# Reshaping a nanobody against a bacterial PIN domain

Our starting design is a nanobody of 117 residues, set against a PIN domain-containing protein from Sorangium cellulosum. Every structure we will see is generated by a model, and every effect on binding is computed from those structures rather than measured.

Here is the target: MPPPLRGAAERQAVSEQQLDTHCWLWLVADPERIRRDVVEMLVAEGTDVYISAATAWEIVIKHALGELSLPIPPAEYIPSRMAALGHLSLPIEQRHSLQVAGLPPHHKDPLDRTLVAQAQGDRSSRCFVRTRTSHHELA

And here is the starting binder: EVQLVESGGGLVQTGGSLRLSCTASGSISRFPEMGWYRQVPGTQYELVAGIFLNGALIYEDSVKGRFTISRDNAKNTLYLQMNSLKPEDTGMYYCAGLDSGTMKWSWGQGTQVTVSS

Predicted complex (target, then binder):
């Protein structure tokens, strides 16, 4: 009797990570600014890295304001770097936008608030990585 | 500020080859992204080929299989090997890199590539 085959669900669990905007830009541009253990986790086989539509929107805004320089328009830059690095897009659902109302009022940046709400709303499927003094594994 | 200087452009016949070089005034190991961009005057820059520190590569679809990007950190030089050149490859070619120290893109002055029919 042949041994039973195990599906992908019984292998080592896939790690799912959502990045904030600055973390993604540094991961693309200057991974040495990110803690080495975090970079190693993000590039490890079996880790899926998600880039929110809110991150794409923030990059578009900063580029249009001259606060972020890119070699080509964001509409070309973001997908090409995501494809080259194997990063996945993460859409924003209406429930994520509505969940912003439950966040502490001292969060100032509406796009950052959306990223946090999205991570909290899908907590069973992704961790939220930030490179600042906040939690880099969970928002 | 790291300066980038391109060389190796010129006039070549269809089907010919050129090798572009981009030499940096400092260490290119500080550029987590580098690439070659091209422009026909009056148009937007377009990506030709890009390279990341981790070895990942990007090629524009029209150059895949004909062009090869590479970098030599010891020589502080980025290369573009251009084979099977076509007239539509004609343009000004720029080396560019994202400087990790400033988080800004550094650009060379460009080298002209002209492919005659």
């Amino acid at each position: 009797m042949p041994p039973p085959l195990r599906g992908a669900a019984e292998r080592q669990a896939v790690s799912e990570q959502q990045l904030d905007t600055h973390c993604w830009l540094w991961l693309v541009a200057d991974p040495e600014r990110i803690r080495r253990d975090v970079v190693e986790m993000l590039v490890a086989e079996g880790t899926d890295v998600y880039i929110s539509a809110a991150t794409a929107w923030e990059i578009v805004i900063k580029h249009a304001l001259g606060e972020l320089s890119l070699p080509i328009p964001p509409a070309e830059y973001i997908p090409s770097r995501m494809a080259a690095l194997g990063h996945l897009s993460l859409p924003i659902e209406q429930r994520h936008s509505l969940q912003v109302a439950g966040l502490p009022p001292h969060h100032k940046d509406p796009l950052d608030r959306t990223l946090v709400a999205q991570a909290q709303g899908d907590r069973s499927s992704r961790c939220f990585v930030r490179t600042r003094t906040s939690h880099h594994e969970l928002a | 500020e790291v300066q980038l200087v391109e060389s190796g452009g010129g006039l070549v016949q269809t089907g010919g080859s050129l090798r572009l070089s981009c030499t940096a005034s400092g260490s290119i190991s500080r550029f987590p992204e580098m690439g070659w961009y091209r422009q026909v005057p009056g148009t937007q820059y377009e990506l030709v080929a890009g390279i990341f520190l981790n070895g990942a590569l990007i090629y524009e679809d029209s150059v895949k299989g004909r062009f090869t990007i590479s970098r030599d950190n010891a020589k502080n030089t980025l290369y573009l090997q251009m084979n099977s050149l076509k007239p539509e490859d004609t343009g000004m070619y720029y080396c560019a890199g994202l400087d990790s120290g400033t988080m800004k893109w550094s650009w060379g002055q460009g080298t002209q590539v002209t492919v005659s029919s």

We number each chain sequentially, without an antibody numbering scheme.

Let's see how the nanobody sits. In CDR1, P32 rests on target A29 and D30, while E33 hydrogen-bonds to target Y77 and forms a salt bridge with R81. In CDR2, F52 lies against that same arginine, and I58 covers target S80, R81 and A84.

From CDR3, L98 touches target A29, S100 and M103 meet the D30 and R33 region, and W105 lies on L70 and P71. The framework joins in: Y37 and W107 both contact target P71, and Y37 also touches I72 and hydrogen-bonds to R81.

We compare each mutant with the best design so far, which we call the parent sequence.

## 1. F52E+L57I

By the model's reckoning, F52E+L57I is a weaker binder than the parent sequence. In CDR2, F52 lies on target R81, and L57 only grazes A84. Glutamate might seem a natural partner for arginine, but the mutant has no reliable pose. Losing the ring's nonpolar surface may be the cost, although we cannot separate the swaps. We keep the starting design.

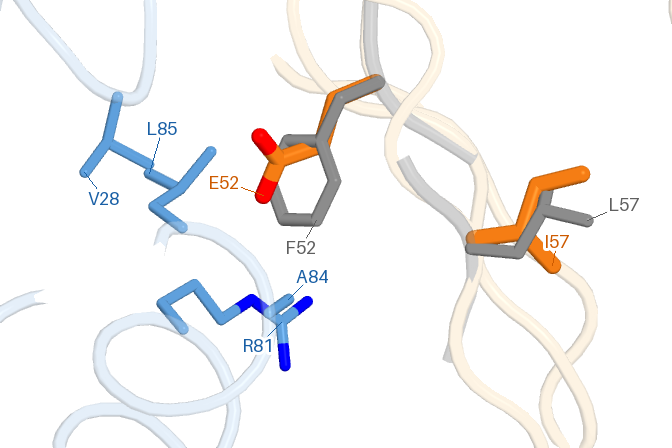
F52E+L57I laid onto the parent's pose near target V28, R81, A84 and L85, with old side chains gray, new ones orange and target residues blue. In every panel, a dashed line is a polar contact in that particular model; the text follows the consensus of the predictions, so the two can differ.

## 2. L53P+N54R

For binding to the target, L53P+N54R is predicted to be highly beneficial. In the parent's CDR2, L53 has no consistent partner and N54 merely brushes target L85. Now P53 sits on target P31, and R54 stretches to V39 and V43. Elsewhere, binder E33 gains target A29, F52 gains V28, and W105 adds a backbone hydrogen bond to S69.

Proline may stiffen the loop while arginine lays its long hydrocarbon stem on the valines. The credit belongs to the pair, and this mutant becomes the parent sequence.

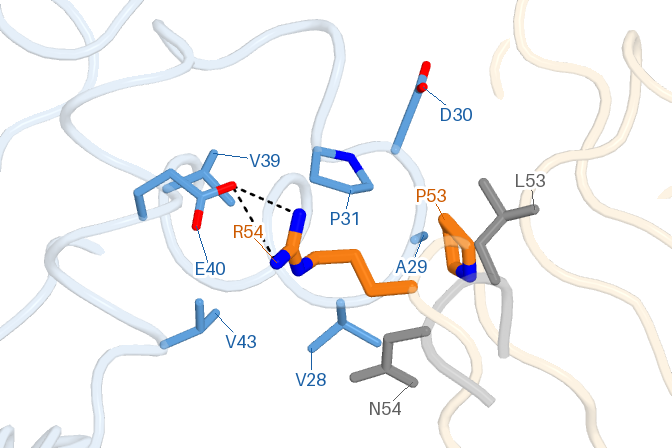
L53P+N54R with the target's V28 to P31 stretch, V39, E40 and V43.

## 3. P32L

In the P32L mutant, the modelled interaction with the target is preserved at about the same strength. This CDR1 proline now touches only target D30, and leucine reaches A29 as well. However, binder E33 and L98 let go of A29, and R54 leaves target V43. It looks like an even trade, and the parent stays.

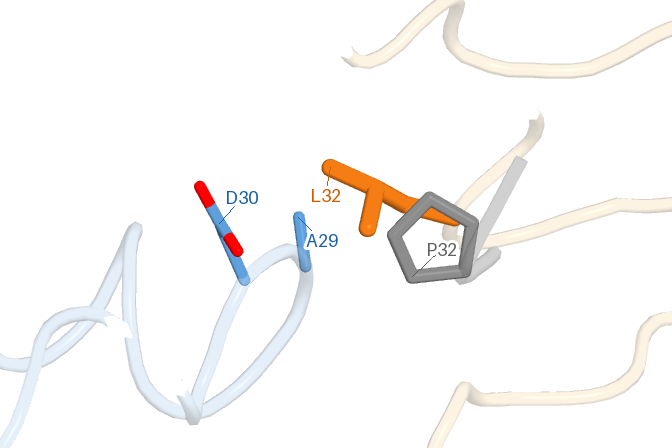
P32L beside target A29 and D30.

## 4. P53A+S100T

With P53A+S100T, we probably have a much worse binder, says the model. In CDR2, alanine still touches target P31. In CDR3, threonine contacts target D30 but lacks the serine's backbone hydrogen bond to R33. Binder E33 also loses target A29, R54 loses V39, and W105 loses its backbone bond to S69. A looser CDR2 or an awkward branch at position 100 could each be responsible. We take neither swap forward.

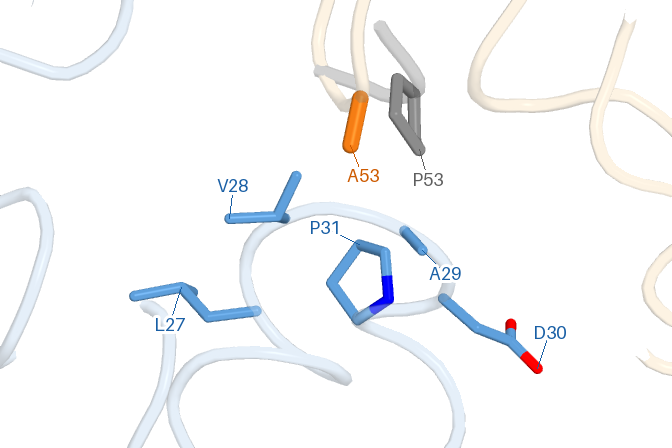
P53A against target L27, V28, A29, D30 and P31.

## 5. S100H

With S100H, predicted binding deteriorates sharply versus the parent sequence. The small CDR3 serine makes a backbone hydrogen bond to target R33, whereas with histidine the model cannot settle on a pose. Histidine has the same backbone atoms, so its ring may be disturbing how the loop sits. The serine stays.

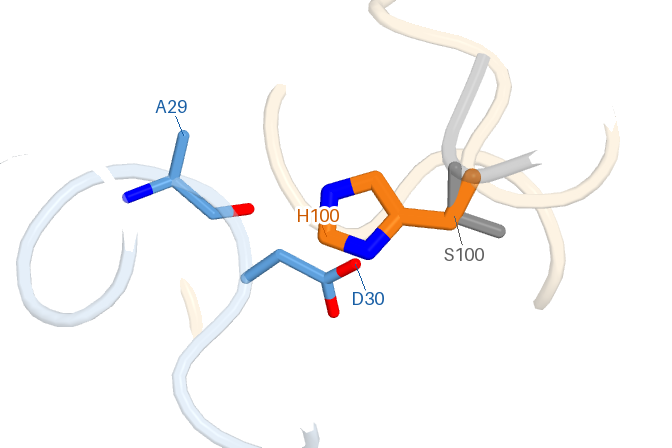
S100H laid onto the parent's pose, near target A29 and D30.

## 6. F52K

The model rates F52K a far weaker binder than the parent sequence. The CDR2 phenylalanine bridges target V28 and R81, and the lysine mutant cannot be placed with confidence. We would be removing a nonpolar ring and bringing a positive charge toward an arginine, both plausible penalties. We keep the parent.

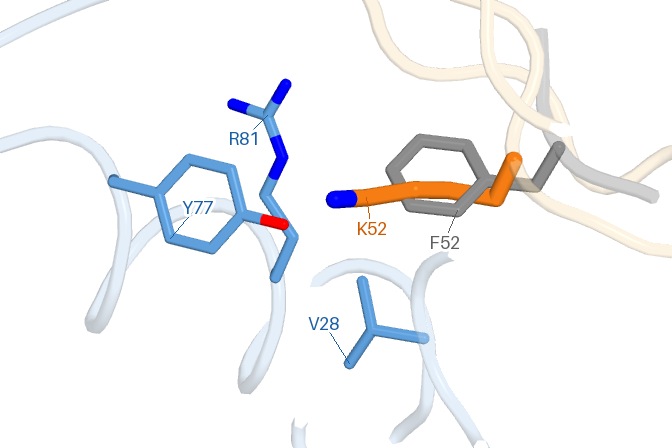
F52K laid onto the parent's pose, with target V28, Y77 and R81.

## 7. S100W

For binding, S100W is computed to be strongly detrimental. Where the serine's backbone bonds to target R33, tryptophan leaves us without a trustworthy pose. Together with histidine, this suggests that a rigid aromatic ring fits poorly at this point in CDR3. The parent is unchanged.

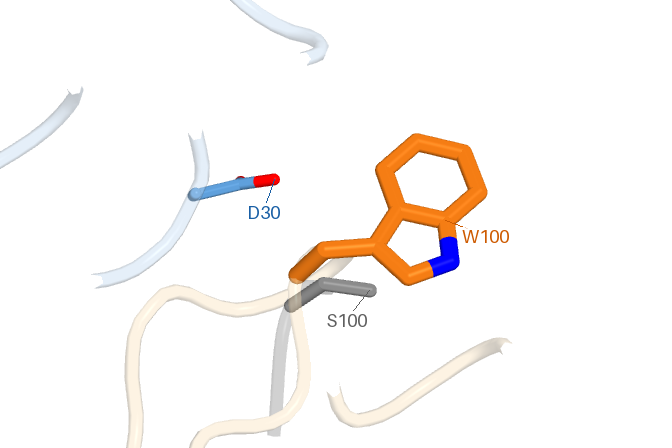
S100W near target D30.

## 8. F52Q+I58S

In the F52Q+I58S mutant, the predicted interaction is greatly weakened. Binder F52 covers target V28 and R81, and I58 covers the helical face at S80, R81 and A84. Both CDR2 residues become polar, and no dependable pose emerges. The loop probably needs that hydrophobic surface, though we cannot divide the blame. We discard both swaps.

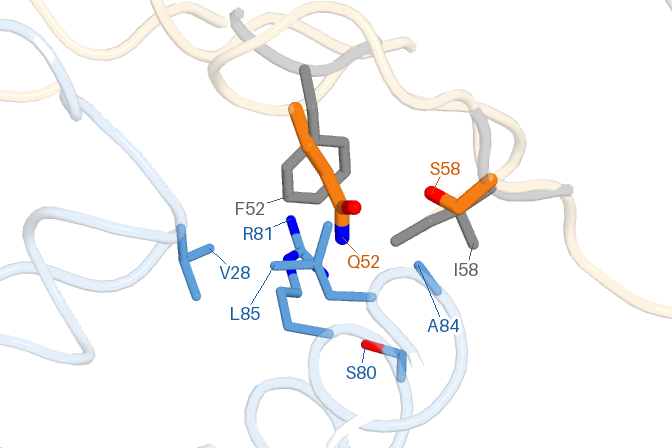
F52Q+I58S laid onto the parent's pose, with target V28, S80, R81, A84 and L85.

## 9. P53K

P53K comes out of the calculation as a probably worse binder. Lysine gives up the proline's contact with target P31 and forms a salt bridge with target E32. That sounds attractive, but binder E33 loses target A29, F52 loses V28, and R54 loses V39. An exposed salt bridge competes with water, and apparently cannot pay for the packing lost around CDR2. We keep the proline.

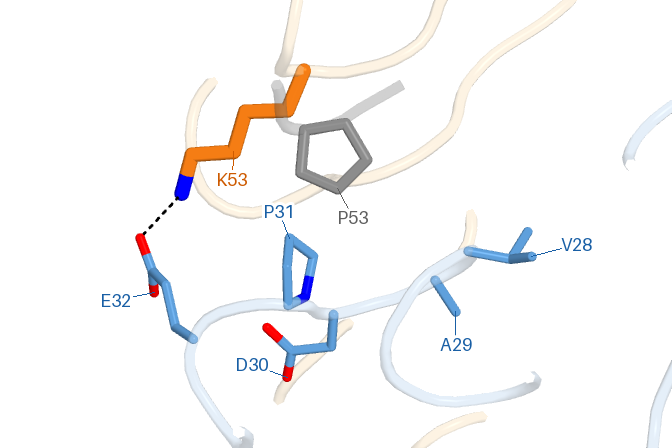
P53K beside target V28, A29, D30, P31 and E32.

## 10. A56V

With A56V, modelled binding declines relative to the parent sequence. This CDR2 alanine only skims target A84 and L85, and valine makes real contact with L85. Yet binder R54 comes away from target V39, and I58 from S80. The branched side chain may improve its own fit by nudging its neighbors out of place. The alanine stays.

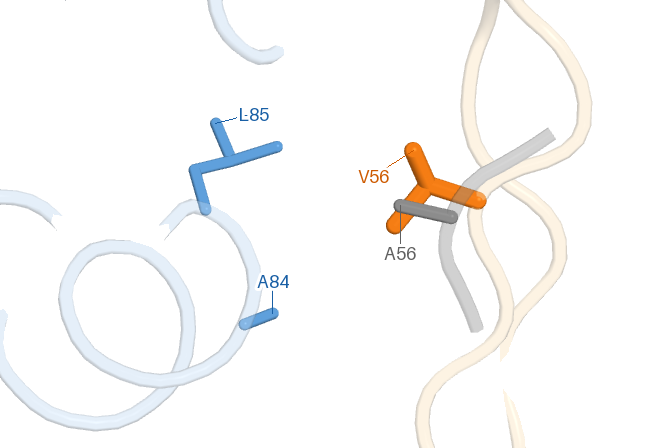
A56V next to target A84 and L85.

## 11. P32L+S100R

By the model's estimate, P32L+S100R is a stronger binder than the parent sequence. In CDR1, leucine again extends the contact from target D30 to A29. In CDR3, arginine trades the serine's backbone bond to target R33 for a salt bridge with target E32. Binder K104 also picks up target S69, while E33 and L98 lose A29 and R54 loses V43.

P32L alone is neutral, with those same losses, so the gain points to S100R, at least alongside leucine. Unlike the rings we tried, arginine is flexible and reliably positive, which plausibly suits this acidic patch. Both swaps enter the parent sequence.

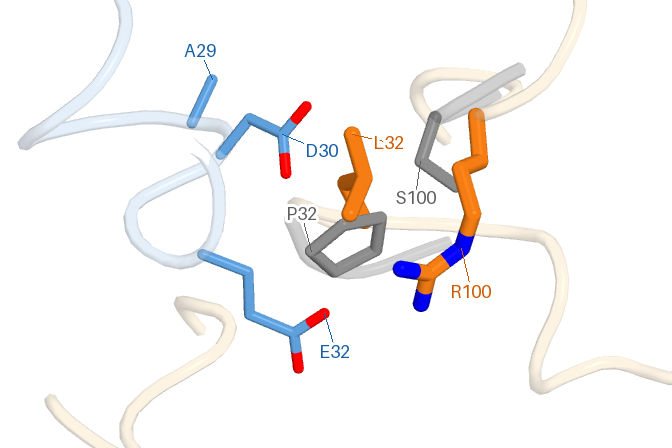
P32L+S100R with target A29, D30 and E32.

## 12. E33F+R54H

For binding to the target, E33F+R54H is expected to be very damaging, and the nanobody adopts a different pose. In CDR1, position 33 gives up its hydrogen bond to target Y77 and its salt bridge with R81, and the phenylalanine lands on V43. In CDR2, position 54 leaves target P31 and V39, with histidine touching V28 and L85 and hydrogen-bonding to the V28 backbone.

Losing the glutamate's polar anchor could explain the shift, but the histidine may contribute too. We keep the parent.

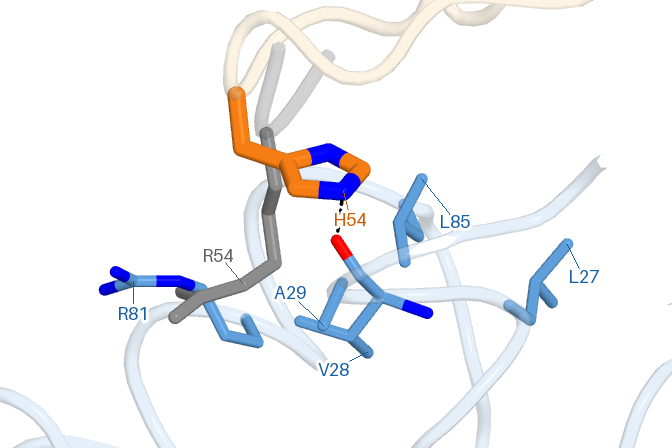
R54H, with the parent laid onto the new pose, among target L27, V28, A29, R81 and L85.

## 13. P53M

In the P53M mutant, the computed interaction is much weaker. Methionine keeps the proline's contact with target P31 and spreads onto L27, V28 and L85, while binder L98 regains A29. However, R54 loses target P31, and over in CDR3, K104 loses S69 and W105 loses its backbone bond to it.

So a side chain can touch more of the target in a poorer design. Proline's compact shape and constrained backbone seem to matter more than reach, and we retain it.

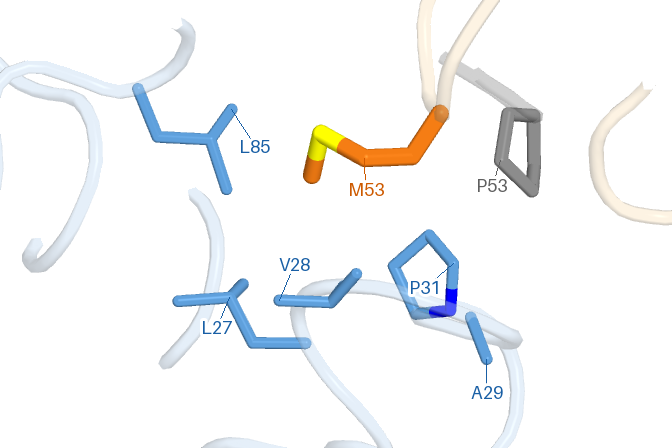
P53M among target L27, V28, A29, P31 and L85.

## 14. F52L

F52L is probably a better binder, according to the model. The CDR2 phenylalanine contacts target V28, R81 and A84, whereas leucine settles between V28 and L85. Binder E33 now lies against target A29 and Y77, and P53 reaches A29, although I58 loses S80.

Leucine preserves the nonpolar character that glutamate, lysine and glutamine take away, and its smaller size may let the neighbors sit closer. This mutant becomes the parent sequence.

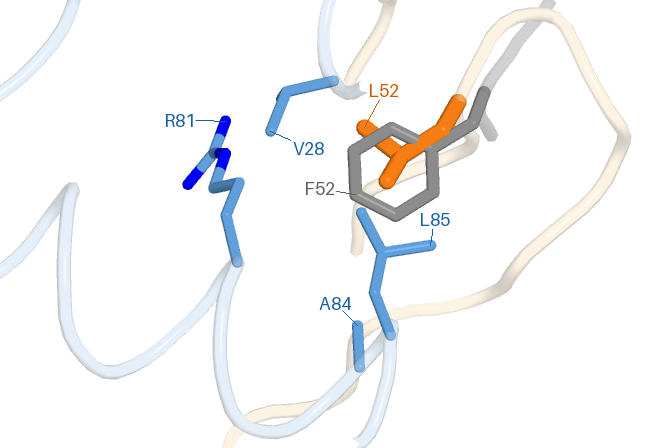
F52L with target V28, R81, A84 and L85.

## 15. L32D

With L32D, predicted binding falls below that of the parent sequence. Aspartate still touches target A29 and D30, but it puts a negative charge from CDR1 right beside that of D30. Binder L98 gains target A29 and M103 gains D30 and R33, while E33 loses its packing on Y77 and L52 leaves V28. Charge repulsion is the likely problem, and we keep the leucine.

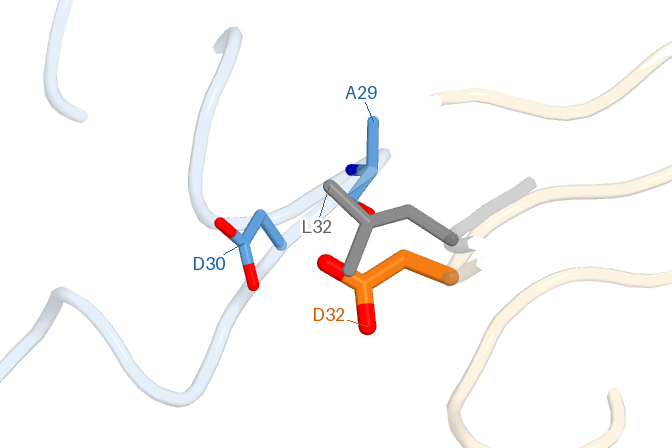
L32D against target A29 and D30.

## 16. L32I+E33G

In the model's view, L32I+E33G binds far more weakly than the parent sequence. In the parent's CDR1, L32 covers target A29 and D30, while E33 touches A29 and engages Y77 and R81. The mutant has no convincing pose. Glycine removes the whole anchoring side chain and loosens the backbone, making it the likelier cause, though the isoleucine is untested alone. Neither swap is kept.

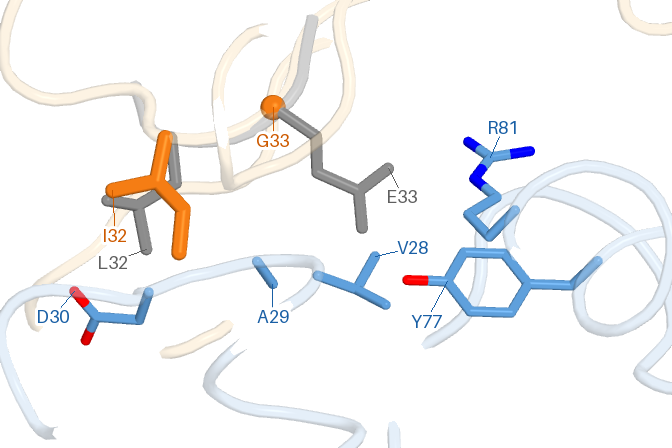
L32I+E33G laid onto the parent's pose, with target V28, A29, D30, Y77 and R81.

## 17. E33L+L52W

For binding, E33L+L52W is predicted to be severely detrimental, and the model finds no clear placement. Leucine in CDR1 cannot reproduce the glutamate's bonds to target Y77 and R81. Tryptophan in CDR2 may be too large for the space L52 occupies beside target V28 and L85. Either could be enough, and the parent stands.

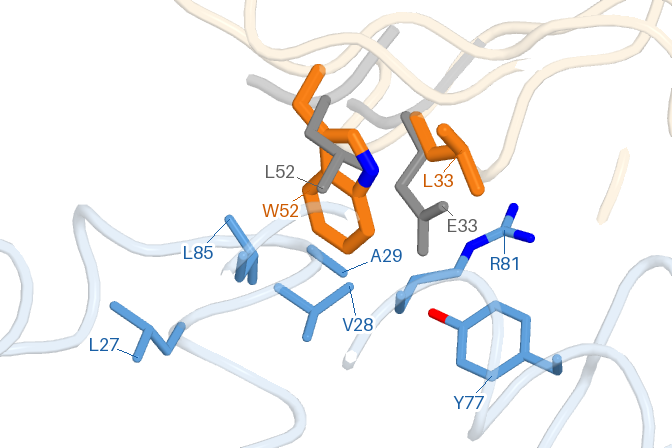
E33L+L52W laid onto the parent's pose, with target L27, V28, A29, Y77, R81 and L85.

## What this target wants from a binder

Our best design is mutant 14, which carries P32L+F52L+L53P+N54R+S100R. It has a confidently modelled interface and is predicted to bind far better than the start.

Here is its sequence: EVQLVESGGGLVQTGGSLRLSCTASGSISRFLEMGWYRQVPGTQYELVAGILPRGALIYEDSVKGRFTISRDNAKNTLYLQMNSLKPEDTGMYYCAGLDRGTMKWSWGQGTQVTVSS

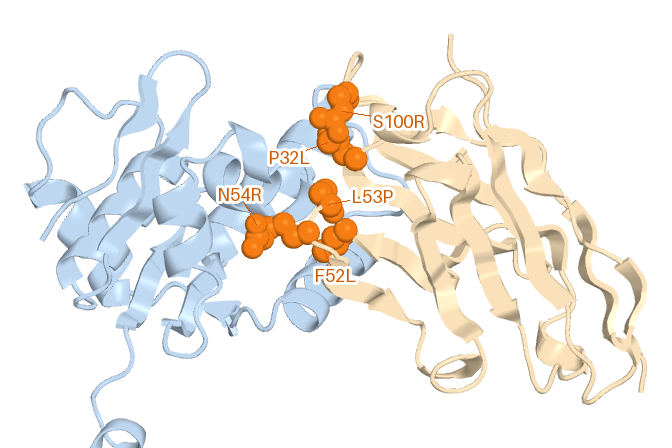
The final complex, with the target pale blue, the binder pale orange and side chains that differ from the start as orange spheres.

The predictions favor a polar anchor with snug nonpolar packing around it. Binder E33 engages target Y77 and R81, and framework Y37 also bonds to R81. Every mutant lacking that glutamate fares much worse, although each carries a second swap.

In CDR2, they favor a medium-sized hydrophobe at 52 for target V28 and L85, proline at 53 for A29 and P31, and arginine at 54 lying along P31 and V39. Position 56 does better small, and I58 supplies nonpolar cover for target R81 and A84. Binder W105, W107 and Y37 hold the target's S69 to I72 loop, helped by K104. We never vary those, so only their contacts speak for them.

Near target D30 and E32, the model favors leucine or proline at binder position 32 and arginine at 100. That arginine's salt bridge is not among the final model's contacts, so this explanation remains tentative.

What should we avoid? The predictions argue against charge at 52, long side chains at 53, aromatic rings at 100 and an acid at 32. Above all, they warn against swaps that win a local contact while loosening the rest of the interface.